User: The target is the DNA mimic protein DMP19 C-terminal domain-containing protein from Verrucomicrobiota.

Target sequence: MNVDLAAQRAMDHLAKVGFDHLSESERILAAVWQFAAGVSNNGFAGYYTSRWADLAFYVPAALQQIGAAGLAEIDRQANALFGPDGPSPECKVRASQLQQLGGAVQRKLAALDDRYFDIKEDVDELLGTWFRRLSAAGSR

Starting nanobody, numbered sequentially along the chain: QVQLVESGGGLVRTGGSLRLSCAASGSILRGRPVKWYRQAPGLQREWIATIQVFSPSEYASSVEGRFTGSRENEETVYLYLNNLEPEDTAVYYCEVYDYRRRVSYWGQGTQVTVSS

Structure prediction before any mutation:
Amino acid sequence: MNVDLAAQRAMDHLAKVGFDHLSESERILAAVWQFAAGVSNNGFAGYYTSRWADLAFYVPAALQQIGAAGLAEIDRQANALFGPDGPSPECKVRASQLQQLGGAVQRKLAALDDRYFDIKEDVDELLGTWFRRLSAAGSR
Amino acid sequence: QVQLVESGGGLVRTGGSLRLSCAASGSILRGRPVKWYRQAPGLQREWIATIQVFSPSEYASSVEGRFTGSRENEETVYLYLNNLEPEDTAVYYCEVYDYRRRVSYWGQGTQVTVSS
Repeated sequence: MNVDLAAQRAMDHLAKVGFDHLSESERILAAVWQFAAGVSNNGFAGYYTSRWADLAFYVPAALQQIGAAGLAEIDRQANALFGPDGPSPECKVRASQLQQLGGAVQRKLAALDDRYFDIKEDVDELLGTWFRRLSAAGSR
Repeated sequence: QVQLVESGGGLVRTGGSLRLSCAASGSILRGRPVKWYRQAPGLQREWIATIQVFSPSEYASSVEGRFTGSRENEETVYLYLNNLEPEDTAVYYCEVYDYRRRVSYWGQGTQVTVSS
């Protein structure tokens, strides 16, 4: 099973049972795939205003697990712009948080977009490599 | 480098069906919406469908119920054209928007011709 199909299955399972009932590998797959797709396609601001960011609170930990430490730092800084409580897991609440934060935060998110696109870490490659290692370990 | 290639066009009779493909090189499709457009002779290119990941796909009213998109992997997106009418005759294009570079990538198009 390729990593994209595994991530799609993890997100389908997330919708059925919720985050707390996912395995650790499912949490990582869903969080990283949604983060990569959301930020790559829409920037951080667009990511946070969509359901793709419902797991935003978990993404820094998931990125660390796949070896994406630089991306984890970028995402931690993005999450921190929401204040000490971070981005809400509820999309409507999170969109309202972002709207209330104003233009200075929007400019900081745009700068983080630049850092995301300029970083040498390839999130797609790292997630794929991590998933292949996970699958190989399952054969012991 | 990014490449999109449409295929699957051809000549069919009214009421017929075709399957169009949009094939992408590399991982350009990962999570990105794929838009379908068509351009009939002498007319402007018109949007007809947006094929999305984990959100409902959207269709122009002129094709809704007759055209259905699918995404089997991050390399190819399909558009199934059913109950074709002569008015569907056009060159069909797929398009993917690159947010980082603020540009769209287009294929070269595939001709669909529907005869009476």

Model: All structures and outcomes here come from computed predictions, not from measurements.

User: What does Arg30Lys/Arg32Phe/Tyr99Lys do to the nanobody?

Model: Predicted binding is weaker. Neither the start nor this mutant docks convincingly, so contacts cannot explain the difference. The start remains the incumbent, the best design so far.

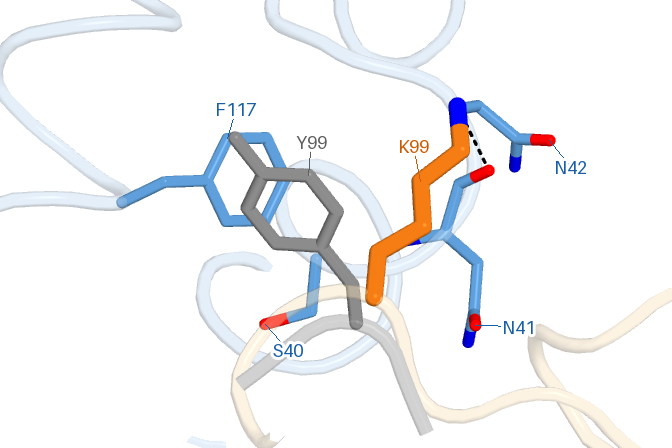
Tyr99Lys near target Asn41 and Phe117, with the old binder laid onto the new pose; close-ups show old side chains gray, new ones orange and target residues blue. Dashes in these pictures mark polar contacts in a single prediction; the text follows the consensus of the predictions, so the two can differ.

User: And Val53Thr, in CDR2?

Model: Predicted affinity decreases. Threonine keeps valine's branched shape and adds polarity, but without a reliable pose the cause is unclear.

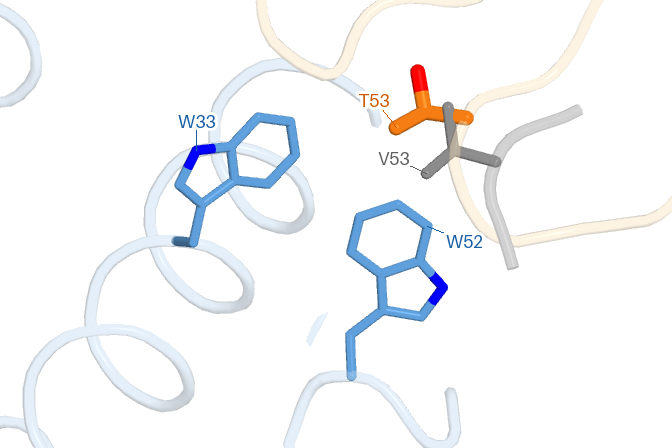
Val53Thr beside target Trp33 and Trp52.

User: What about Phe54His/Tyr99Phe?

Model: This pair is predicted to destabilize the complex. It makes a CDR2 ring more polar and a CDR3 ring less so, and the placement stays uncertain.

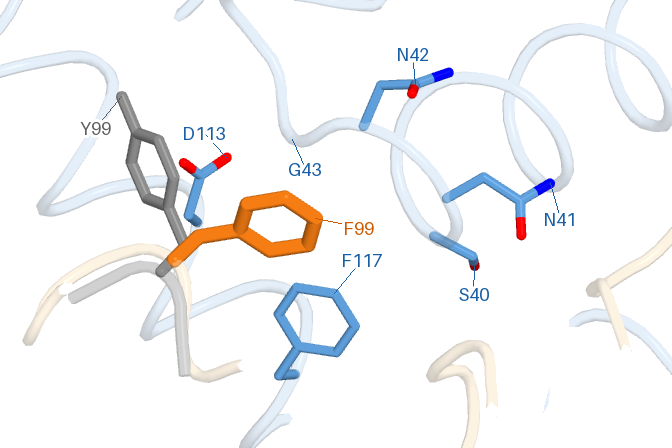
Tyr99Phe near target Asn41, Asp113 and Phe117, with the old binder laid onto the new pose.

User: How does Arg32Thr/Arg100Trp fare?

Model: It binds more weakly in the prediction. Positive charge leaves both CDR1 and CDR3, though there are no trustworthy contacts to show whether that matters.

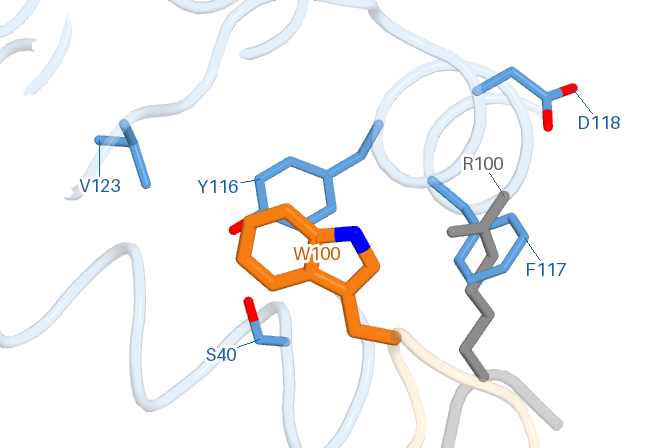
Arg100Trp near target Tyr116, Phe117 and Asp118.

User: And Arg32Gln/Ser55Leu/Arg100Ser?

Model: Predicted affinity falls again. The same arginines are gone and the pose is still unresolved, so no one substitution can be blamed. The start stays the incumbent.

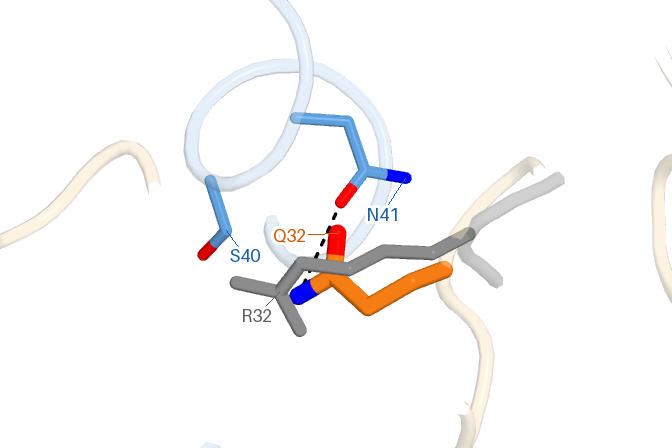
Arg32Gln beside target Ser40 and Asn41.

User: What happens with Phe54Leu?

Model: It is predicted to stabilize the complex, and a credible pose emerges. Leu54 in CDR2 rests against target Gln34 and Trp52, and a backbone hydrogen bond links it to target Arg51. A smaller, more flexible side chain may fit here more easily than phenylalanine. This mutant becomes the incumbent.

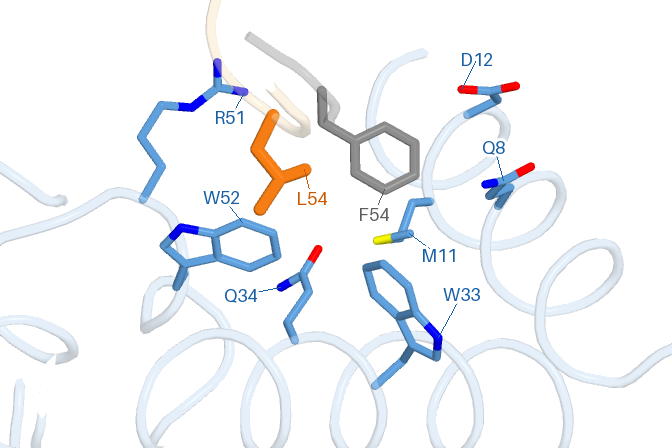
Phe54Leu among target Trp33, Gln34, Arg51 and Trp52.

User: What does Pro33Ile do on that background?

Model: Predicted binding is much weaker, and the defined pose is lost. The nanobody's Pro33 has no consistent contact with the target, so the effect may be indirect, perhaps through the shape of CDR1 in this background.

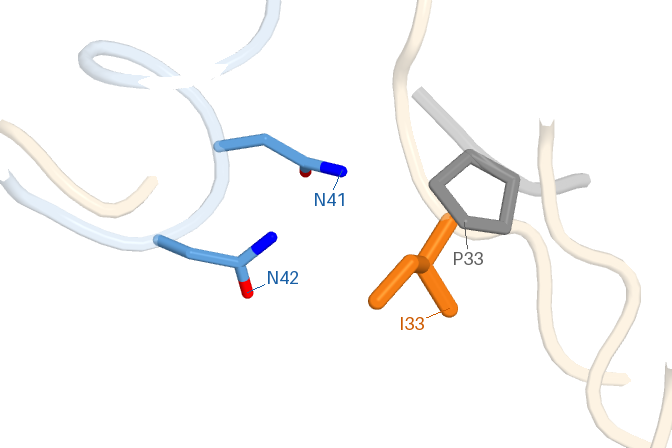
Pro33Ile near target Asn41 and Asn42.

User: And Tyr99Leu?

Model: Predicted affinity decreases. Tyr99 in CDR3 lies against target Asn41, Asn42, Gly43 and Phe117, whereas the leucine mutant has no dependable placement. A flat ring probably covers this patch better than a branched chain.

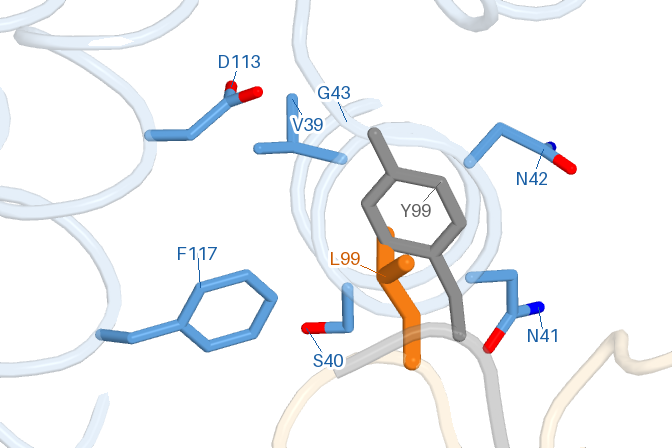
Tyr99Leu beside target Asn41, Asn42, Gly43 and Phe117.

User: What about Arg30Ala/Leu54Trp/Tyr99Lys?

Model: These are predicted to destabilize the complex greatly, leaving no reliable pose. Alanine cannot form Arg30's salt bridge to target Asp124, tryptophan adds bulk where Leu54 fits, and lysine removes the ring at 99. Any of these could contribute.

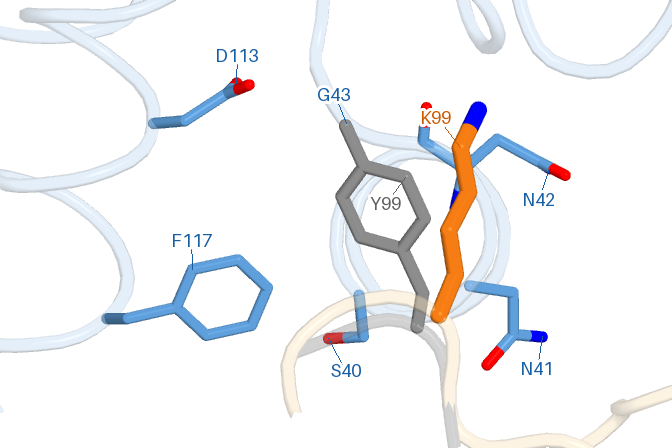
Tyr99Lys near target Asn41 and Phe117, with the mutant laid onto the earlier design's pose.

User: How does Gly31Lys/Pro33Ile/Leu54His compare?

Model: Predicted binding is stronger, and this becomes the incumbent. Where Gly31 only grazes the target, Lys31 lies against target Trp33 and forms a salt bridge with Asp124. Lys31 and Ile33 both make backbone hydrogen bonds to target Asn41, while Arg30 and Arg32 lose their bonds to it. His54 trades leucine's contacts for packing against target Gln8, Met11 and Trp33, plus a hydrogen bond to Asp12.

The pose shifts too, giving Tyr99 a hydrogen bond to target Asp113 but bringing framework Glu74 near the like-charged target Asp4. Added charge pairing and polar contacts plausibly suit this acidic surface, though no single substitution can take the credit. Pro33Ile is unfavorable alone, so its effect appears to depend on its neighbors.

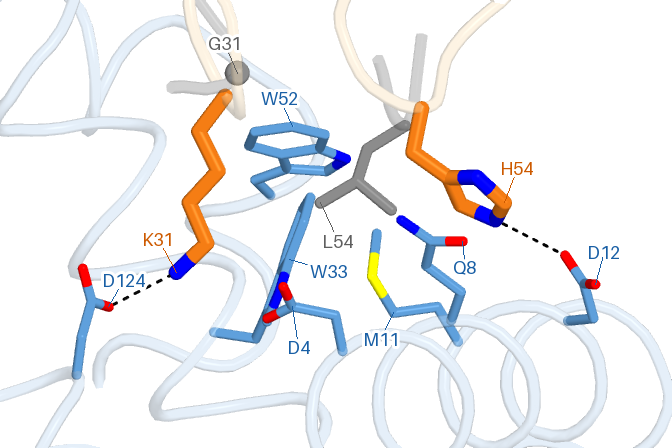
Leu54His and Gly31Lys near target Asp12, Trp33 and Asp124, with the old binder laid onto the new pose.

User: What does Ser55Tyr/Arg100Leu do?

Model: Predicted affinity drops sharply, and the docking becomes uncertain. Ser55 only brushes target Trp52, and tyrosine may be too large there. Leucine also cannot reproduce Arg100's salt bridge to target Asp118 or its hydrogen bond to the Phe117 backbone.

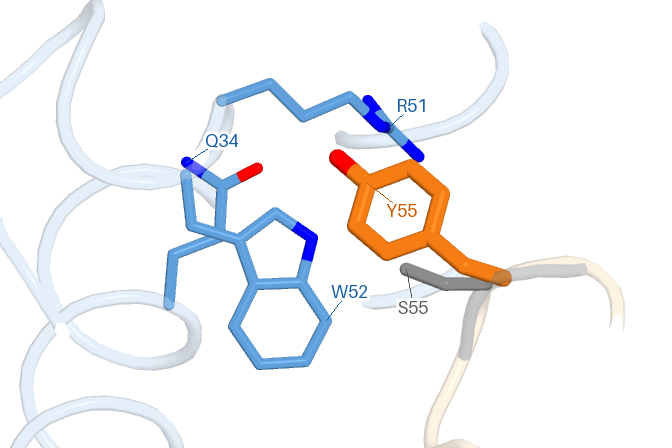
Ser55Tyr near target Arg51 and Trp52, with the mutant laid onto the earlier design's pose.

User: And Arg30Thr/Arg32Tyr/Arg100Leu?

Model: The combination is predicted to destabilize the complex. Thr30 offers a hydrogen bond to target Asp4 in place of salt bridges to Asp4 and Asp124. Tyr32, like the arginine, hardly meets the target. Leu100 nestles against target Val39, Ser40, Asp113, Tyr116 and Phe117 but gives up the Asp118 salt bridge, and Tyr99 loses its hold on Asp113 and Phe117. The new packing apparently does not repay these losses. A pose survives with Leu100 here, which casts suspicion on Tyr55 in the previous mutant.

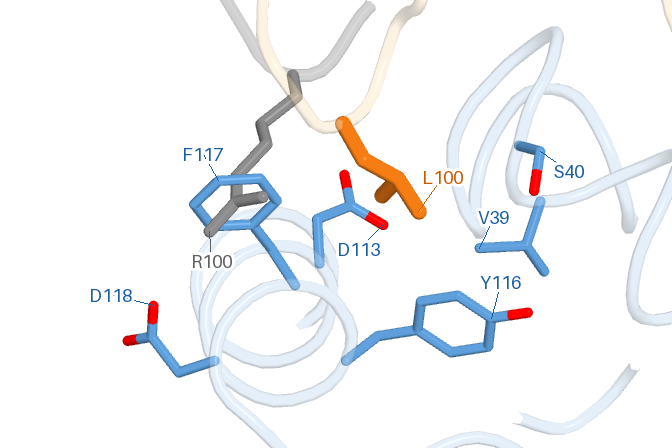
Arg100Leu among target Val39, Tyr116, Phe117 and Asp118.

User: What about Lys31Met/His54Phe?

Model: Predicted binding is far weaker, with no convincing pose. Both replacements are roughly similar in size but nonpolar, so they cannot make Lys31's salt bridge to target Asp124 or His54's hydrogen bond to Asp12. That suggests filling the space is not enough, although the two effects cannot be separated.

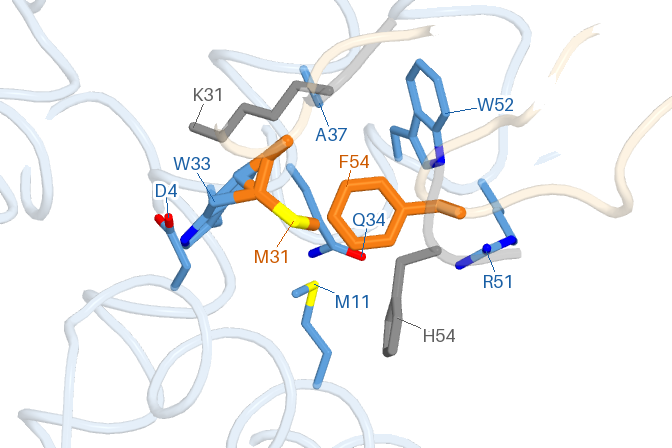
His54Phe and Lys31Met near target Met11, Trp33 and Trp52.

User: And Arg32Tyr by itself?

Model: Predicted affinity decreases. Both side chains only skim target Asn41, so the contacts do not explain it.

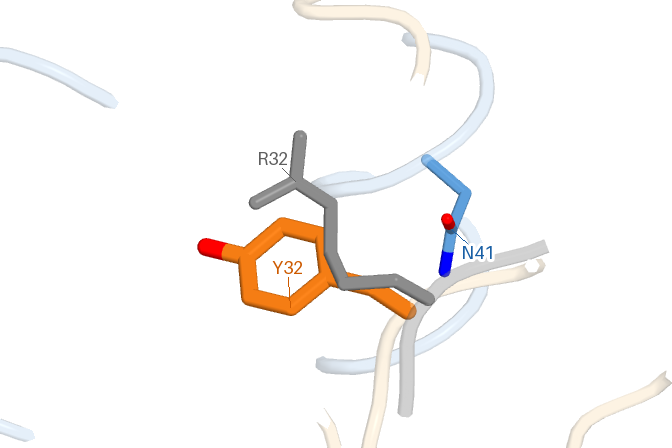
Arg32Tyr beside target Asn41.

User: How does Ile33Ala/Val53Thr/His54Arg fare?

Model: It is predicted to destabilize the complex severely, and the pose is no longer defined. Alanine has less surface than Ile33 to set against target Asn41, and arginine may fit poorly in His54's site. Threonine puts a hydroxyl where Val53 meets target Trp33 and Trp52. Val53Thr is also unfavorable in the starting design, consistent with a nonpolar preference there.

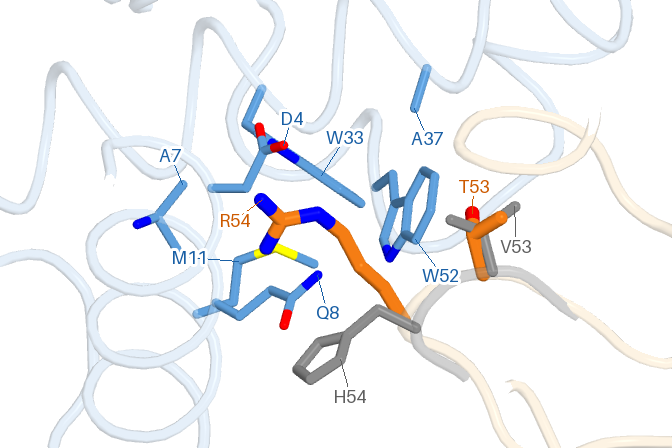
His54Arg and Val53Thr near target Met11, Trp33 and Trp52, with the mutant laid onto the earlier design's pose.

User: What happens with Ser55Pro/Tyr99Phe?

Model: Predicted binding is much stronger, making this the incumbent. Phe99 keeps tyrosine's packing against target Asn41, Asn42, Gly43, Asp113 and Phe117, losing only the hydrogen bond to Asp113. Pro55 lightly touches target Gln8 and Arg51 instead of Trp52, but its neighbors gain: Val53 forms a backbone hydrogen bond to Gln8, and His54 bonds to Gln8 and, through a backbone contact, to Arg51. Proline may hold CDR2 in a favorable shape, though neither substitution is tested alone.

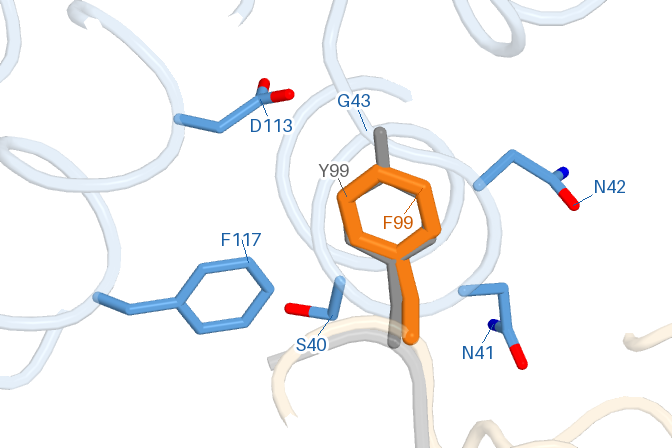
Tyr99Phe against target Asn41, Asn42, Gly43, Asp113 and Phe117.

User: And Arg32Gln/Tyr97Asp?

Model: Predicted affinity is essentially unchanged. Gln32 gains a hydrogen bond to target Asn41, while Asp97 loses tyrosine's faint contact with it. The effects may be small or may cancel, and the incumbent stays.

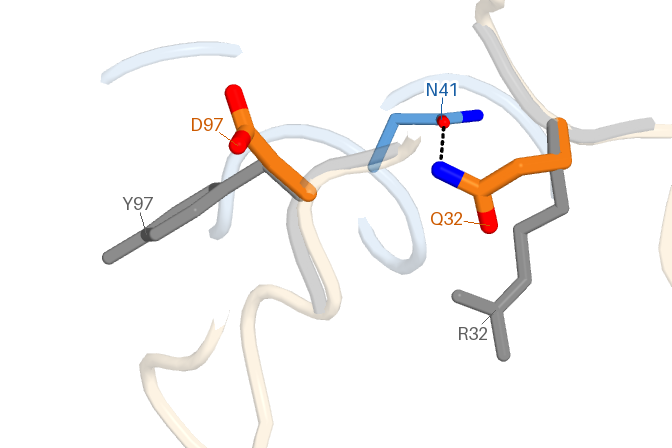
Arg32Gln and Tyr97Asp around target Asn41.

User: Which design is best overall, and what does this target want?

Model: The best carries Gly31Lys/Pro33Ile/Phe54His/Ser55Pro/Tyr99Phe relative to the start. Its predicted binding is far stronger, with a confidently modelled interface.

Final sequence: QVQLVESGGGLVRTGGSLRLSCAASGSILRKRIVKWYRQAPGLQREWIATIQVHPPSEYASSVEGRFTGSRENEETVYLYLNNLEPEDTAVYYCEVYDFRRRVSYWGQGTQVTVSS

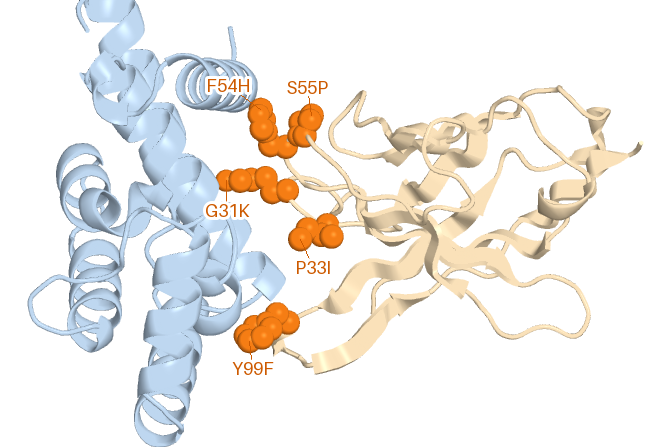
The whole final complex, with the target pale blue, the binder pale orange and side chains that differ from the start as orange spheres.

The predictions favor positive side chains facing the target's aspartates: nanobody Arg30 with Asp4 and Asp124, Lys31 with Asp124, and Arg100 with Asp118. CDR1 also grips target Asn41 through backbone hydrogen bonds at Lys31 and Ile33.

In CDR2, they favor nonpolar Val53 against target Trp33 and Trp52, a polar histidine ring at 54 that can bond to target Gln8 and Asp12, and proline at 55. In CDR3, position 99 suits an aromatic ring across target Asn41 to Gly43 and Phe117, and its hydroxyl appears dispensable.

They disfavor designs that remove those salt bridges, put threonine at 53, tyrosine at 32 or 55, or phenylalanine, tryptophan or arginine at 54, or lose the ring at 99. Much of this evidence comes from combined substitutions, and context matters: Pro33Ile alone and Phe54His/Tyr99Phe each weaken predicted binding in earlier backgrounds, yet all three substitutions belong to the best design.